Target, a bacterial phage metallopeptidase domain-containing protein: MPDIVIDVLRPGRGHRHVVRKRDVEAFIELIPDWAELSRGLSAVILDEGGDCDGYYAAGRVIAICAFERDLVVDRDAEYVRAHAGIFERLGVETEPHAEGALVHFTRGTARAFLLLHVFLHELGHHVDRMTTRSRHDCARGEPFAEAFAFELEERVRAAYFRKIGLD

Starting binder, a nanobody (VHH): EVQLVESGGGLVQAGGSLRLSCAASGRIPSNSIIGWFRQAPGKERTFVARIRWSSGSTYYADSVKGRFTISRDNAKNTVYLQMNSLKPEDTAIYYCAATQPIGGKSSETYWGQGTQVTVSS

In silico complex, binder last:
């Protein structure tokens, strides 16, 4: 019910925003129980690019980062194995090398990945923060956030593709 | 692993200024996000401002834009919050926190002990 604050920051050198404010607005309408899951969230920011695709900051901010301008990222073997399923579901091509793979996105598949996985992962950290009695932010850690992301992606993916109307 | 110590809080009249410091032990990793947060009596801890250690890029809550400035001193491993034009509603315990953002990996947020800021009318 209250509109979430969504702020767009400069993307930084060598990066561009593939997720726009309106993409976030449309995506959250697809999330079941968004009002409850986002309770206490201070903002979503579209942040400059750098070391990661997104993060959940102390103070309850979800950040989705600007993406590499050429849309190709280098990821280690563990990351590629852990995300092979969603890469396949989105049609993202991987090019193996000795230490991992080059992951070849389009603007559309990068946007889908950032929303259907990265945003949901950080939302999982927020849900962890708000439902855990621990003094630590995100006490259940990465396994919880990853499981949350994959479970919610399955519930939302078909509606996402229908919503964007061209895929 | 980063330990944070806040200082600079106190009692000040409305319209006044204070500068908070957050000194970090050890080297701050380049991908760190350092922020200030505050907790008013009976309220949840809320976001005030943050700075990305690598780029110096800043972001502020609407309630403090134009009045507060976050900055860093790399040589001293310290982050500052310059608070100007203080209002009674700025009264809170102010916390410094450090987060290492890792895509697909959680990092723990390290909190300082907090420093009280009281703004009297």
């Amino acid at each position: 019910m209250p509109d979430i604050v969504i702020d767009v920051l400069r993307p930084g050198r060598g990066h561009r925003h593939v997720v726009r404010k309106r993409d976030v607005e449309a995506f959250i309408e697809l999330i079941p129980d968004w009002a409850e899951l986002s309770r206490g969230l201070s903002a979503v920011i579209l942040d400059e690019g750098g070391d990661c695709d997104g993060y959940y900051a102390a103070g309850r901010v979800i950040a989705i980062c600007a993406f590499e301008r050429d849309l190709v990222v280098d990821r280690d073997a563990e990351y590629v194995r852990a995300h092979a399923g969603i890469f396949e579901r989105l049609g993202v091509e991987t090019e193996p090398h000795a230490e991992g793979a080059l992951v070849h996105f389009t603007r559309g598949t990068a946007r889908a990945f950032l929303l259907l996985h990265v945003f949901l992962h950080e939302l999982g950290h927020h849900v962890d923060r708000m439902t855990t009695r621990s003094r630590h932010d995100c006490a259940r850690g990465e396994p919880f956030a990853e499981a949350f992301a994959f479970e919610l992606e399955e519930r939302v993916r078909a509606a996402y593709f229908r919503k964007i109307g061209l895929d | 692993e980063v330990q944070l110590v806040e200082s600079g809080g106190g009692l000040v009249q409305a319209g006044g200024s204070l500068r908070l410091s957050c000194a970090a032990s050890g080297r701050i990793p380049s991908n760190s996000i350092i922020g200030w947060f505050r907790q008013a009596p009976g309220k949840e801890r809320t976001f005030v401002a943050r700075i990305r250690w690598s780029s110096g890029s800043t972001y502020y809550a609407d309630s403090v834009k134009g009045r507060f400035t976050i900055s860093r001193d790399n040589a001293k491993n310290t982050v500052y919050l310059q608070m100007n034009s203080l209002k009674p509603e700025d009264t809170a315990i102010y916390y410094c926190a450090a987060t290492q953002p890792i895509g697909g990996k959680s990092s723990e947020t390290y909190w300082g002990q907090g420093t009280q800021v009281t703004v009297s009318s």

The target site spans an edge of mixed nonpolar and acidic residues (Asp7, Leu9, Ile45, Asp47, Glu48), the stretch from Asp51 to Arg60, and a helical region including Tyr79, His117, Val118, His121 and Glu142. Numbering runs sequentially along each chain, not by an antibody scheme. Every swap is made in the binder and judged against the parent, the best design so far. All structures and binding effects here are model predictions, not experimental findings.

## Trial 1: position 109

Q: In CDR3, Thr109 rests against target Ala58 and Asp137. Does p.Thr109Asp cost us any binding?

A: No, it gains predicted binding and becomes the parent. Asp109 keeps only the Ala58 contact, while binder Gly104 and Lys105 gain hydrogen bonds to target Gly54 and His83. The loop may settle better, though the contacts of Asp109 itself do not explain the gain.

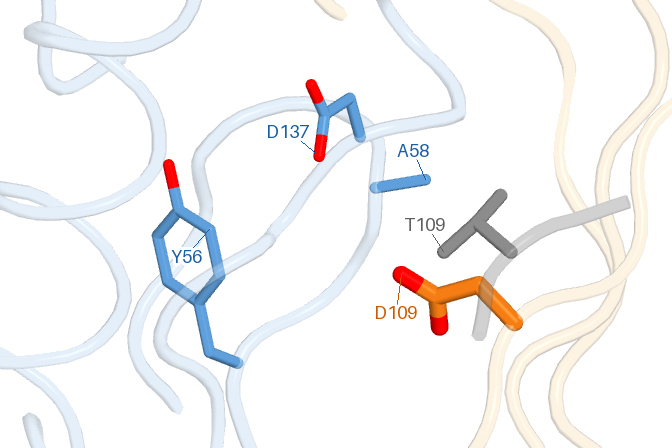
The p.Thr109Asp swap near target Tyr56, Ala58 and Asp137, with the old side chain gray, the new one orange and target residues blue. In every panel, a dashed line is a polar contact in that particular model; a bond that most other predictions lack is treated as absent in the text.

## Trial 2: position 59

Q: In CDR2, Tyr59 hydrogen-bonds to target Asp7 and lies against Leu9, Ala43 and Ile45. If we make p.Tyr59Asn, do we lose affinity?

A: Yes, predicted affinity falls sharply, and the parent stays. The model cannot place this binder reliably. Asparagine is probably too small and polar to cover the nonpolar patch as the ring does.

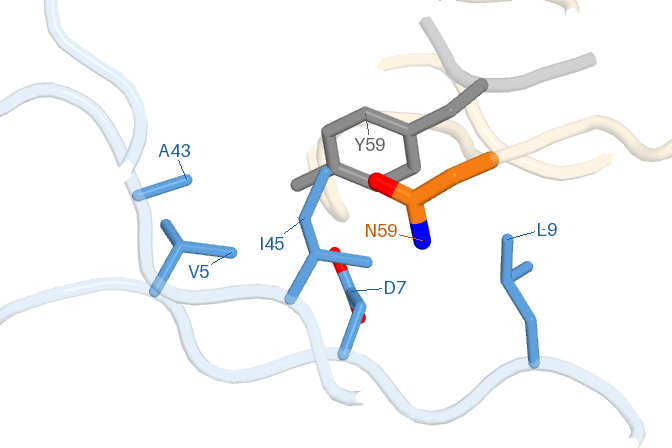
The p.Tyr59Asn swap beside target Asp7, Leu9, Ala43 and Ile45.

## Trial 3: position 50

Q: In CDR2, Arg50 forms a salt bridge with target Asp47. Does p.Arg50Pro disrupt association?

A: Yes, modelled association is badly disrupted, so the parent stands. Pro50 makes no lasting contact, the binder shifts, and its Tyr59 loses the hydrogen bond to target Asp7. Losing the charge pair is a likely cause, and proline may also distort the strand.

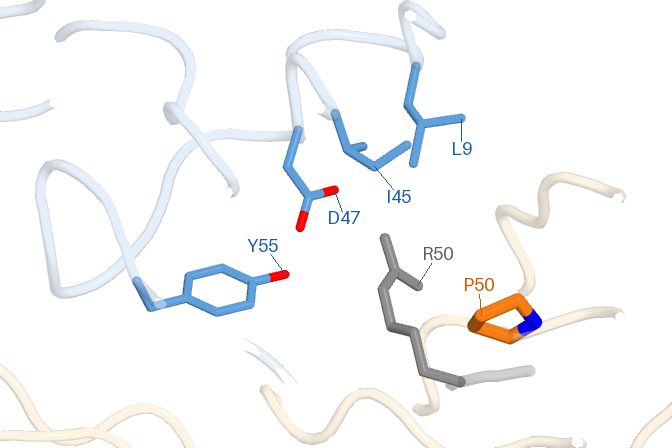
The p.Arg50Pro swap with target Ile45, Asp47 and Tyr55.

## Trial 4: position 105

Q: In CDR3, Lys105 touches target His117, Val118 and His121, hydrogen-bonds to His83 and pairs with Glu146. Does p.Lys105Glu cost us any binding?

A: No, computed binding improves, and the swap is carried forward. Glu105 hydrogen-bonds to target Tyr79, His83 and His117 and packs against Tyr79, His117, Val118 and His121. This fuller fit seems to outweigh both the lost salt bridge and the nearby negative charges of target Asp53 and Glu146.

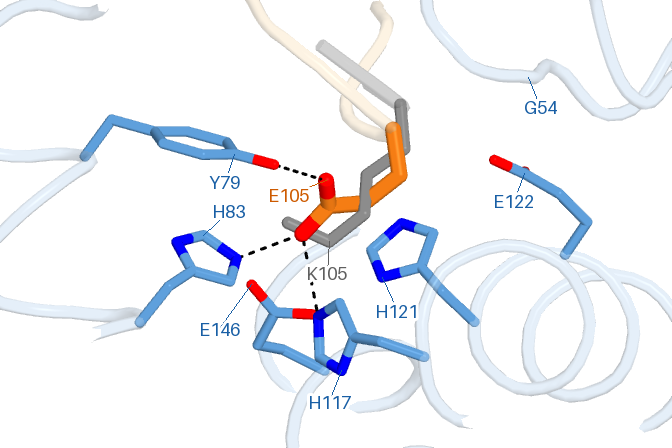
The p.Lys105Glu swap among target Tyr79, His83, His117, His121 and Glu146.

## Trial 5: position 105

Q: Glu105 now reaches target Tyr79, His83, His117, Val118 and His121. If we make p.Glu105Thr, do we lose affinity?

A: Yes, expected affinity drops steeply, and Glu105 stays. Threonine keeps only target Val118 and His121. It appears too short to span the pocket.

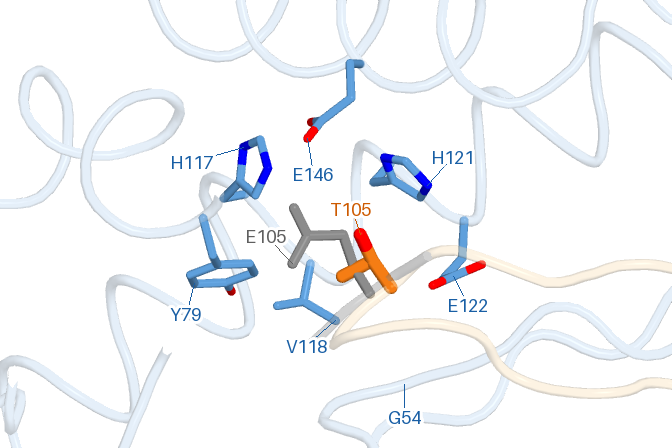
The p.Glu105Thr swap among target Tyr79, His117, Val118 and His121.

## Trial 6: positions 50, 104 and 105

Q: Arg50 bonds to target Asp47 and Tyr55, Gly104 pairs backbones with Asp53, and Glu105 sits between Tyr79 and the histidines. Does p.Arg50Asn + p.Gly104Arg + p.Glu105Lys disrupt association?

A: Yes, predicted association weakens, and the parent is unchanged. Arg104 gains salt bridges to target Asp53 and Glu68 but lies near the positive Arg75. Asn50 has no stable partner, and Lys105 regains target Glu146 while losing Tyr79 and Val118. The return to lysine fits trial 4, but the blame cannot be divided.

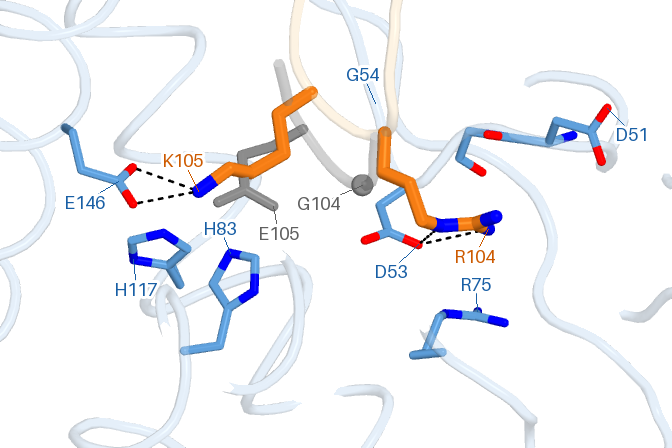
The p.Gly104Arg and p.Glu105Lys swaps with target Asp53, Arg75, His83, His117 and Glu146.

## Trial 7: positions 52, 59 and 110

Q: Arg52 grips target Asp47 and Glu48, Tyr59 covers Asp7, Leu9 and Ile45, and Tyr110 has no regular partner. Does p.Arg52Gly + p.Tyr59Phe + p.Tyr110Arg cost us any binding?

A: Yes, much of the predicted binding is lost, and we keep the parent. No dependable complex emerges. Removing a salt bridge and a hydrogen-bonding hydroxyl together may loosen CDR2, but no swap is tested alone.

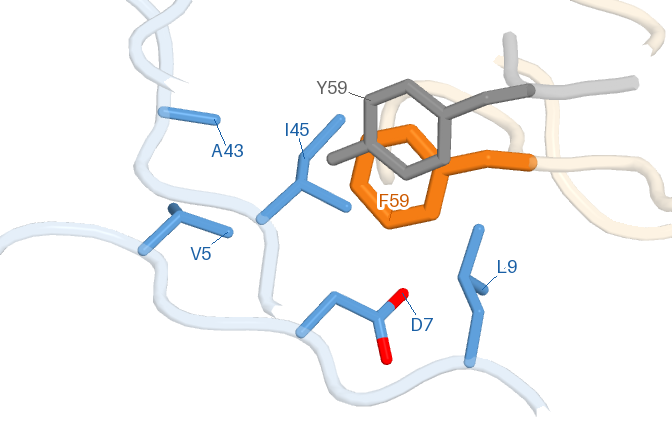
The p.Tyr59Phe swap beside target Asp7, Leu9 and Ile45.

## Trial 8: positions 31, 50 and 105

Q: Asn31 in CDR1 touches target Asp51, Arg50 holds Asp47 and Tyr55, and Glu105 occupies the histidine-lined pocket. If we make p.Asn31His + p.Arg50Asp + p.Glu105Ser, do we lose affinity?

A: Yes, computed affinity falls a long way, and the parent remains. The binder's placement becomes uncertain. Asp50 would face the like-charged target Asp47, and serine is short, like threonine in trial 5. Either could contribute, as could His31.

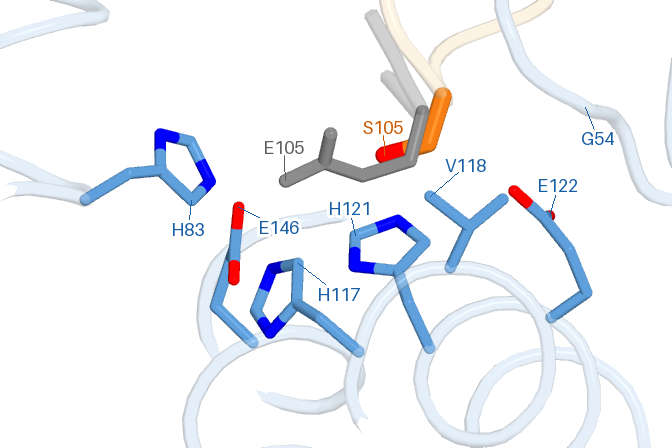
The p.Glu105Ser swap among target His83, His117, Val118 and His121.

## Trial 9: position 100

Q: In CDR3, Gln100 makes no lasting contact with the target. Does p.Gln100Leu disrupt association?

A: No, modelled association is about the same, and the swap is not kept. Leu100 also finds no partner, which probably explains why its chemistry matters little.

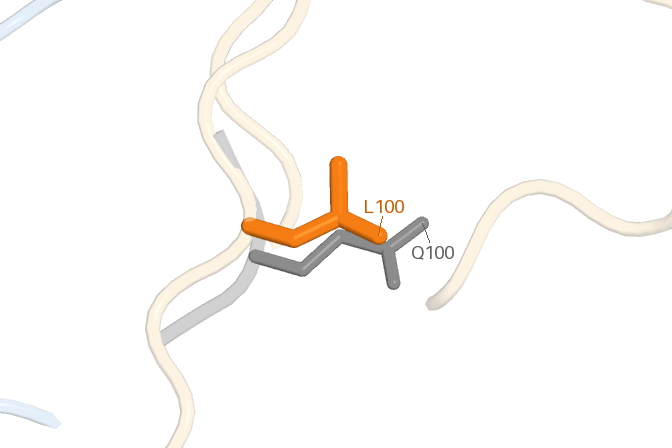
The p.Gln100Leu swap, with no target residue close enough to draw.

## Trial 10: positions 100, 104 and 105

Q: Gln100 is unengaged, Gly104 meets the backbone of target Asp53, and Glu105 bonds to Tyr79, His83 and His117 near the acidic Asp53 and Glu146. Does p.Gln100Glu + p.Gly104Tyr + p.Glu105Leu cost us any binding?

A: No, predicted binding rises, and all three swaps enter the parent. Tyr104 pairs backbones with target Asp53 and Gly54 and lies against Arg75 and Tyr79. Leu105 nestles against target Tyr79, Val118 and His121, while Glu100 stays unengaged. Added packing and relief from charge repulsion plausibly help, but the credit belongs to the set.

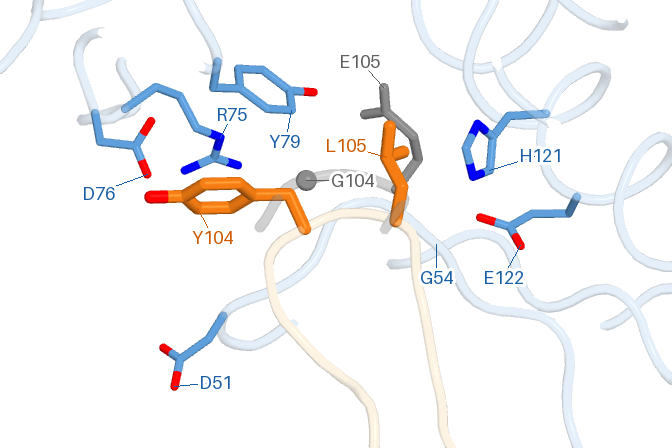
The p.Gly104Tyr and p.Glu105Leu swaps with target Gly54, Arg75, Tyr79 and His121.

## Trial 11: position 59

Q: Tyr59 still hydrogen-bonds to target Asp7 and covers Leu9 and Ile45. If we make p.Tyr59Glu, do we lose affinity?

A: Yes, expected affinity falls, so Tyr59 stays. Glu59 touches target Leu9 but loses Ile45 and brings negative charge beside Asp7. Binder Arg50 also lets go of target Asp47 and Tyr55. As with asparagine, a smaller polar side chain seems a poor substitute for the ring.

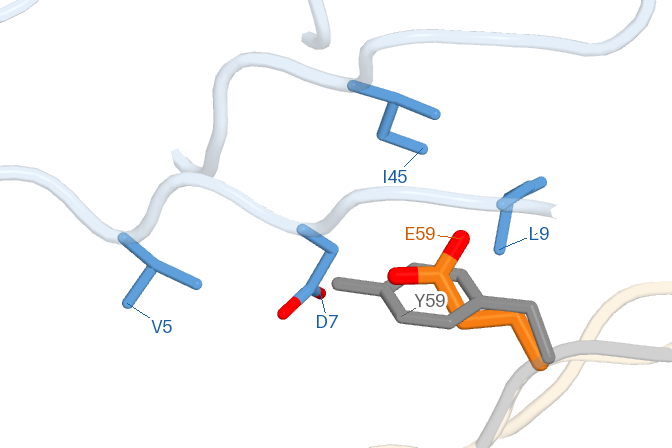
The p.Tyr59Glu swap beside target Asp7, Leu9 and Ile45.

## Trial 12: positions 55, 104 and 109

Q: In CDR2, Ser55 hydrogen-bonds to target Glu48, while in CDR3, Tyr104 lies against Arg75 and Tyr79, and Asp109 touches Ala58. Does p.Ser55His + p.Tyr104Asp + p.Asp109Arg disrupt association?

A: Yes, predicted association is severely disrupted, and the parent holds. The model finds no convincing arrangement, so there are no new contacts to interpret and no single swap can be blamed.

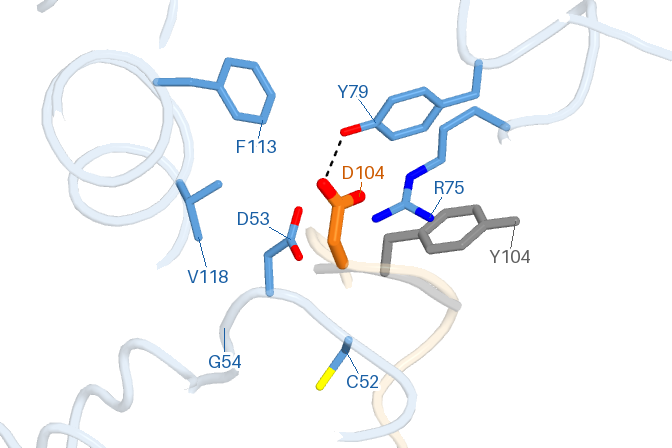
The p.Tyr104Asp swap near target Asp53, Gly54, Arg75 and Tyr79.

## Trial 13: position 109

Q: Asp109 touches only target Ala58. Does p.Asp109Lys cost us any binding?

A: Yes, computed binding declines, and Asp109 is retained. Lysine contacts target Tyr56 and Cys138 instead. Binder Leu105 loses target Tyr79, and binder Ser106 loses its hydrogen bond to target Glu142. As in trial 1, this position may act through the seating of the whole loop.

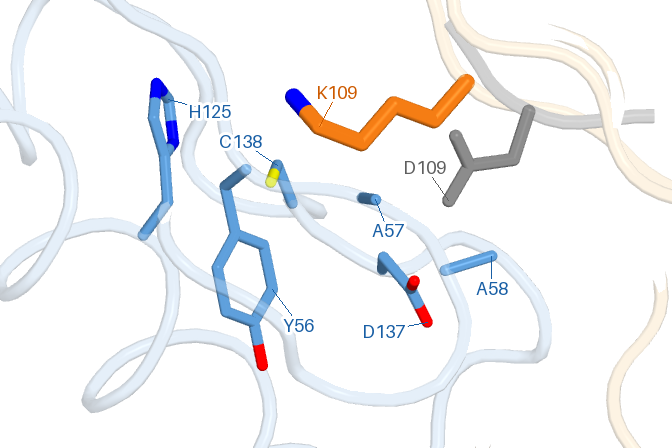
The p.Asp109Lys swap near target Tyr56, Ala58 and Cys138.

## Trial 14: position 104

Q: Tyr104 pairs backbones with target Asp53 and Gly54, with its side chain against Arg75 and Tyr79. If we make p.Tyr104Arg, do we lose affinity?

A: Yes, modelled affinity falls, and the parent stays. Arg104 keeps those contacts and adds salt bridges to target Asp53 and Glu68, but sits close to Arg75. Repulsion and the cost of burying a charge may outweigh the new pairs.

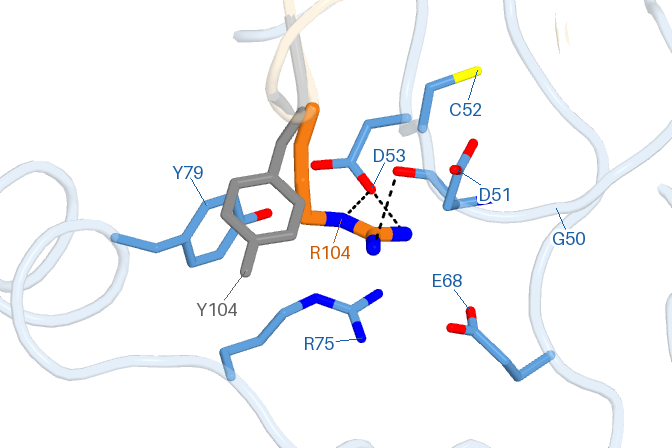
The p.Tyr104Arg swap with target Asp53, Glu68, Arg75 and Tyr79.

## Trial 15: position 105

Q: Leu105 fits against target Tyr79, Val118 and His121. Does p.Leu105Arg disrupt association?

A: Yes, predicted association suffers greatly, so Leu105 stays. Arginine bonds to target His83 and Glu146 but gives up Tyr79 and Val118, and binder Tyr104 loses its backbone bond to target Gly54. As with lysine, pairing with Glu146 seems worth less than a close fit.

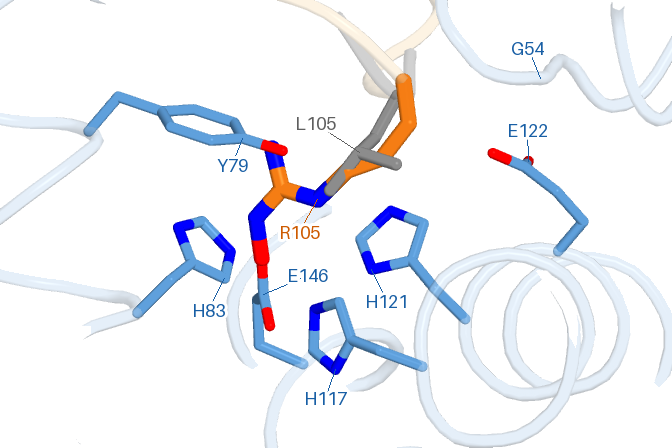
The p.Leu105Arg swap among target Tyr79, His83, His121 and Glu146.

## Trial 16: positions 103, 107 and 109

Q: In CDR3, Gly103 grazes target Asp51 and Cys52, Ser107 hydrogen-bonds to the Tyr56 backbone, and Asp109 touches Ala58. Does p.Gly103Asp + p.Ser107Asn + p.Asp109Glu cost us any binding?

A: Yes, expected binding drops, and none of the swaps is kept. Glu109 gains a salt bridge to target Arg129, and Asp103 only brushes Tyr79. Asn107 trades target Tyr56 for Glu142, while binder Thr99 loses target Tyr55 and Ala57. The loop may sit less well, though the cause is not isolated.

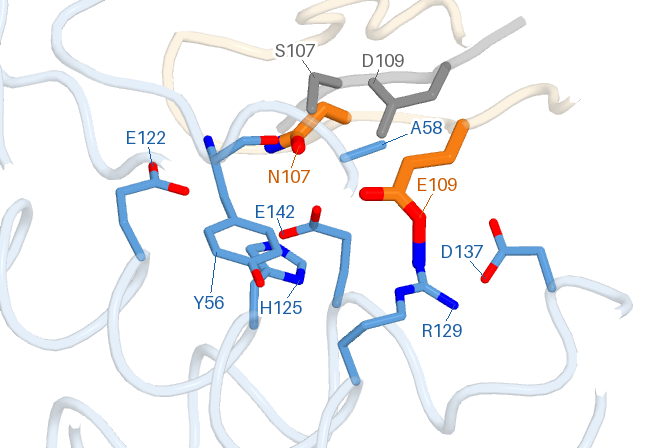
The p.Ser107Asn and p.Asp109Glu swaps with target Tyr56, Ala58, Arg129 and Glu142.

## Trial 17: position 104

Q: Tyr104 rests on target Arg75 and Tyr79, beside Asp53. If we make p.Tyr104Asp alone, do we lose affinity?

A: Yes, predicted affinity falls, and the parent stands. Asp104 keeps the backbone bonds and pairs with target Arg75 but lies near the like-charged Asp53, and binder Leu105 loses target Tyr79. With both charges nearby, this spot seems to suit a neutral ring better than either arginine or aspartate.

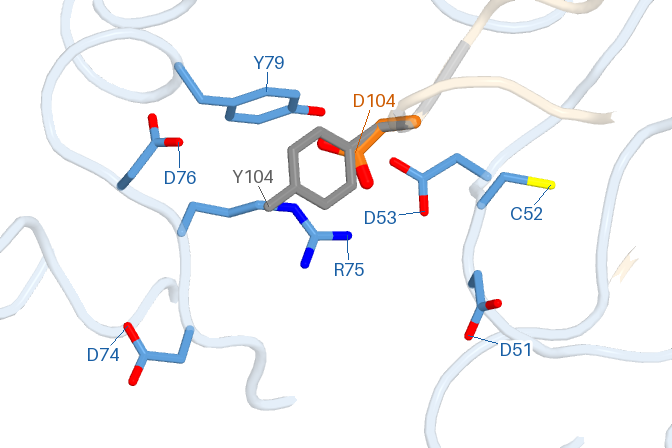
The p.Tyr104Asp swap with target Asp53, Arg75 and Tyr79.

## What the target wants

The best design comes from trial 10 and carries p.Gln100Glu + p.Gly104Tyr + p.Lys105Leu + p.Thr109Asp relative to the start. Its predicted binding is far better than the starting binder's, and its interface is modelled with confidence.

Final binder: EVQLVESGGGLVQAGGSLRLSCAASGRIPSNSIIGWFRQAPGKERTFVARIRWSSGSTYYADSVKGRFTISRDNAKNTVYLQMNSLKPEDTAIYYCAATEPIGYLSSEDYWGQGTQVTVSS

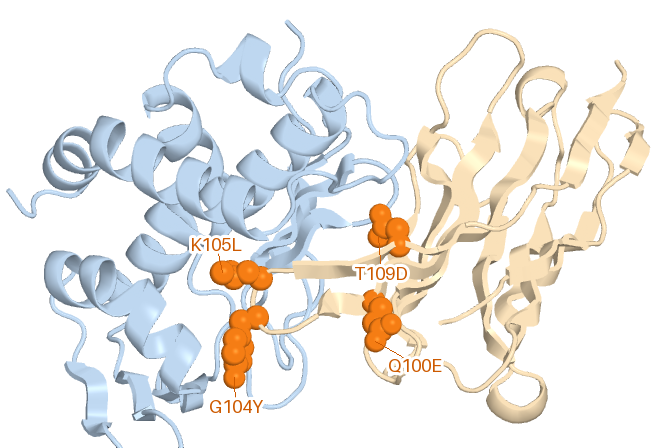
The whole final complex, with the target pale blue, the binder pale orange and the side chains that differ from the start as orange spheres.

In CDR2, the predictions favor arginine at 50 against target Asp47 and tyrosine at 59 over Asp7, Leu9 and Ile45. Binder Arg52, Ser55 and Ser57 hold target Glu48, and framework Phe37, Glu44 and Trp111 meet the target's Ala58 to Arg60, though none of these is tested alone.

In CDR3, they favor a neutral aromatic at 104 against target Arg75 and Tyr79, with its backbone paired to Asp53 and Gly54. Position 105 does best with a side chain that packs on both target Tyr79 and Val118, as glutamate does and as leucine does in the best design. Aspartate is preferred at 109, while 100 appears tolerant.

The predictions argue against removing Arg50, placing smaller polar residues at 59, charging 104, using short or positive side chains at 105, and putting lysine at 109. On this target, a new salt bridge repeatedly fails to improve computed binding, so it is a poor reason to give up a close fit.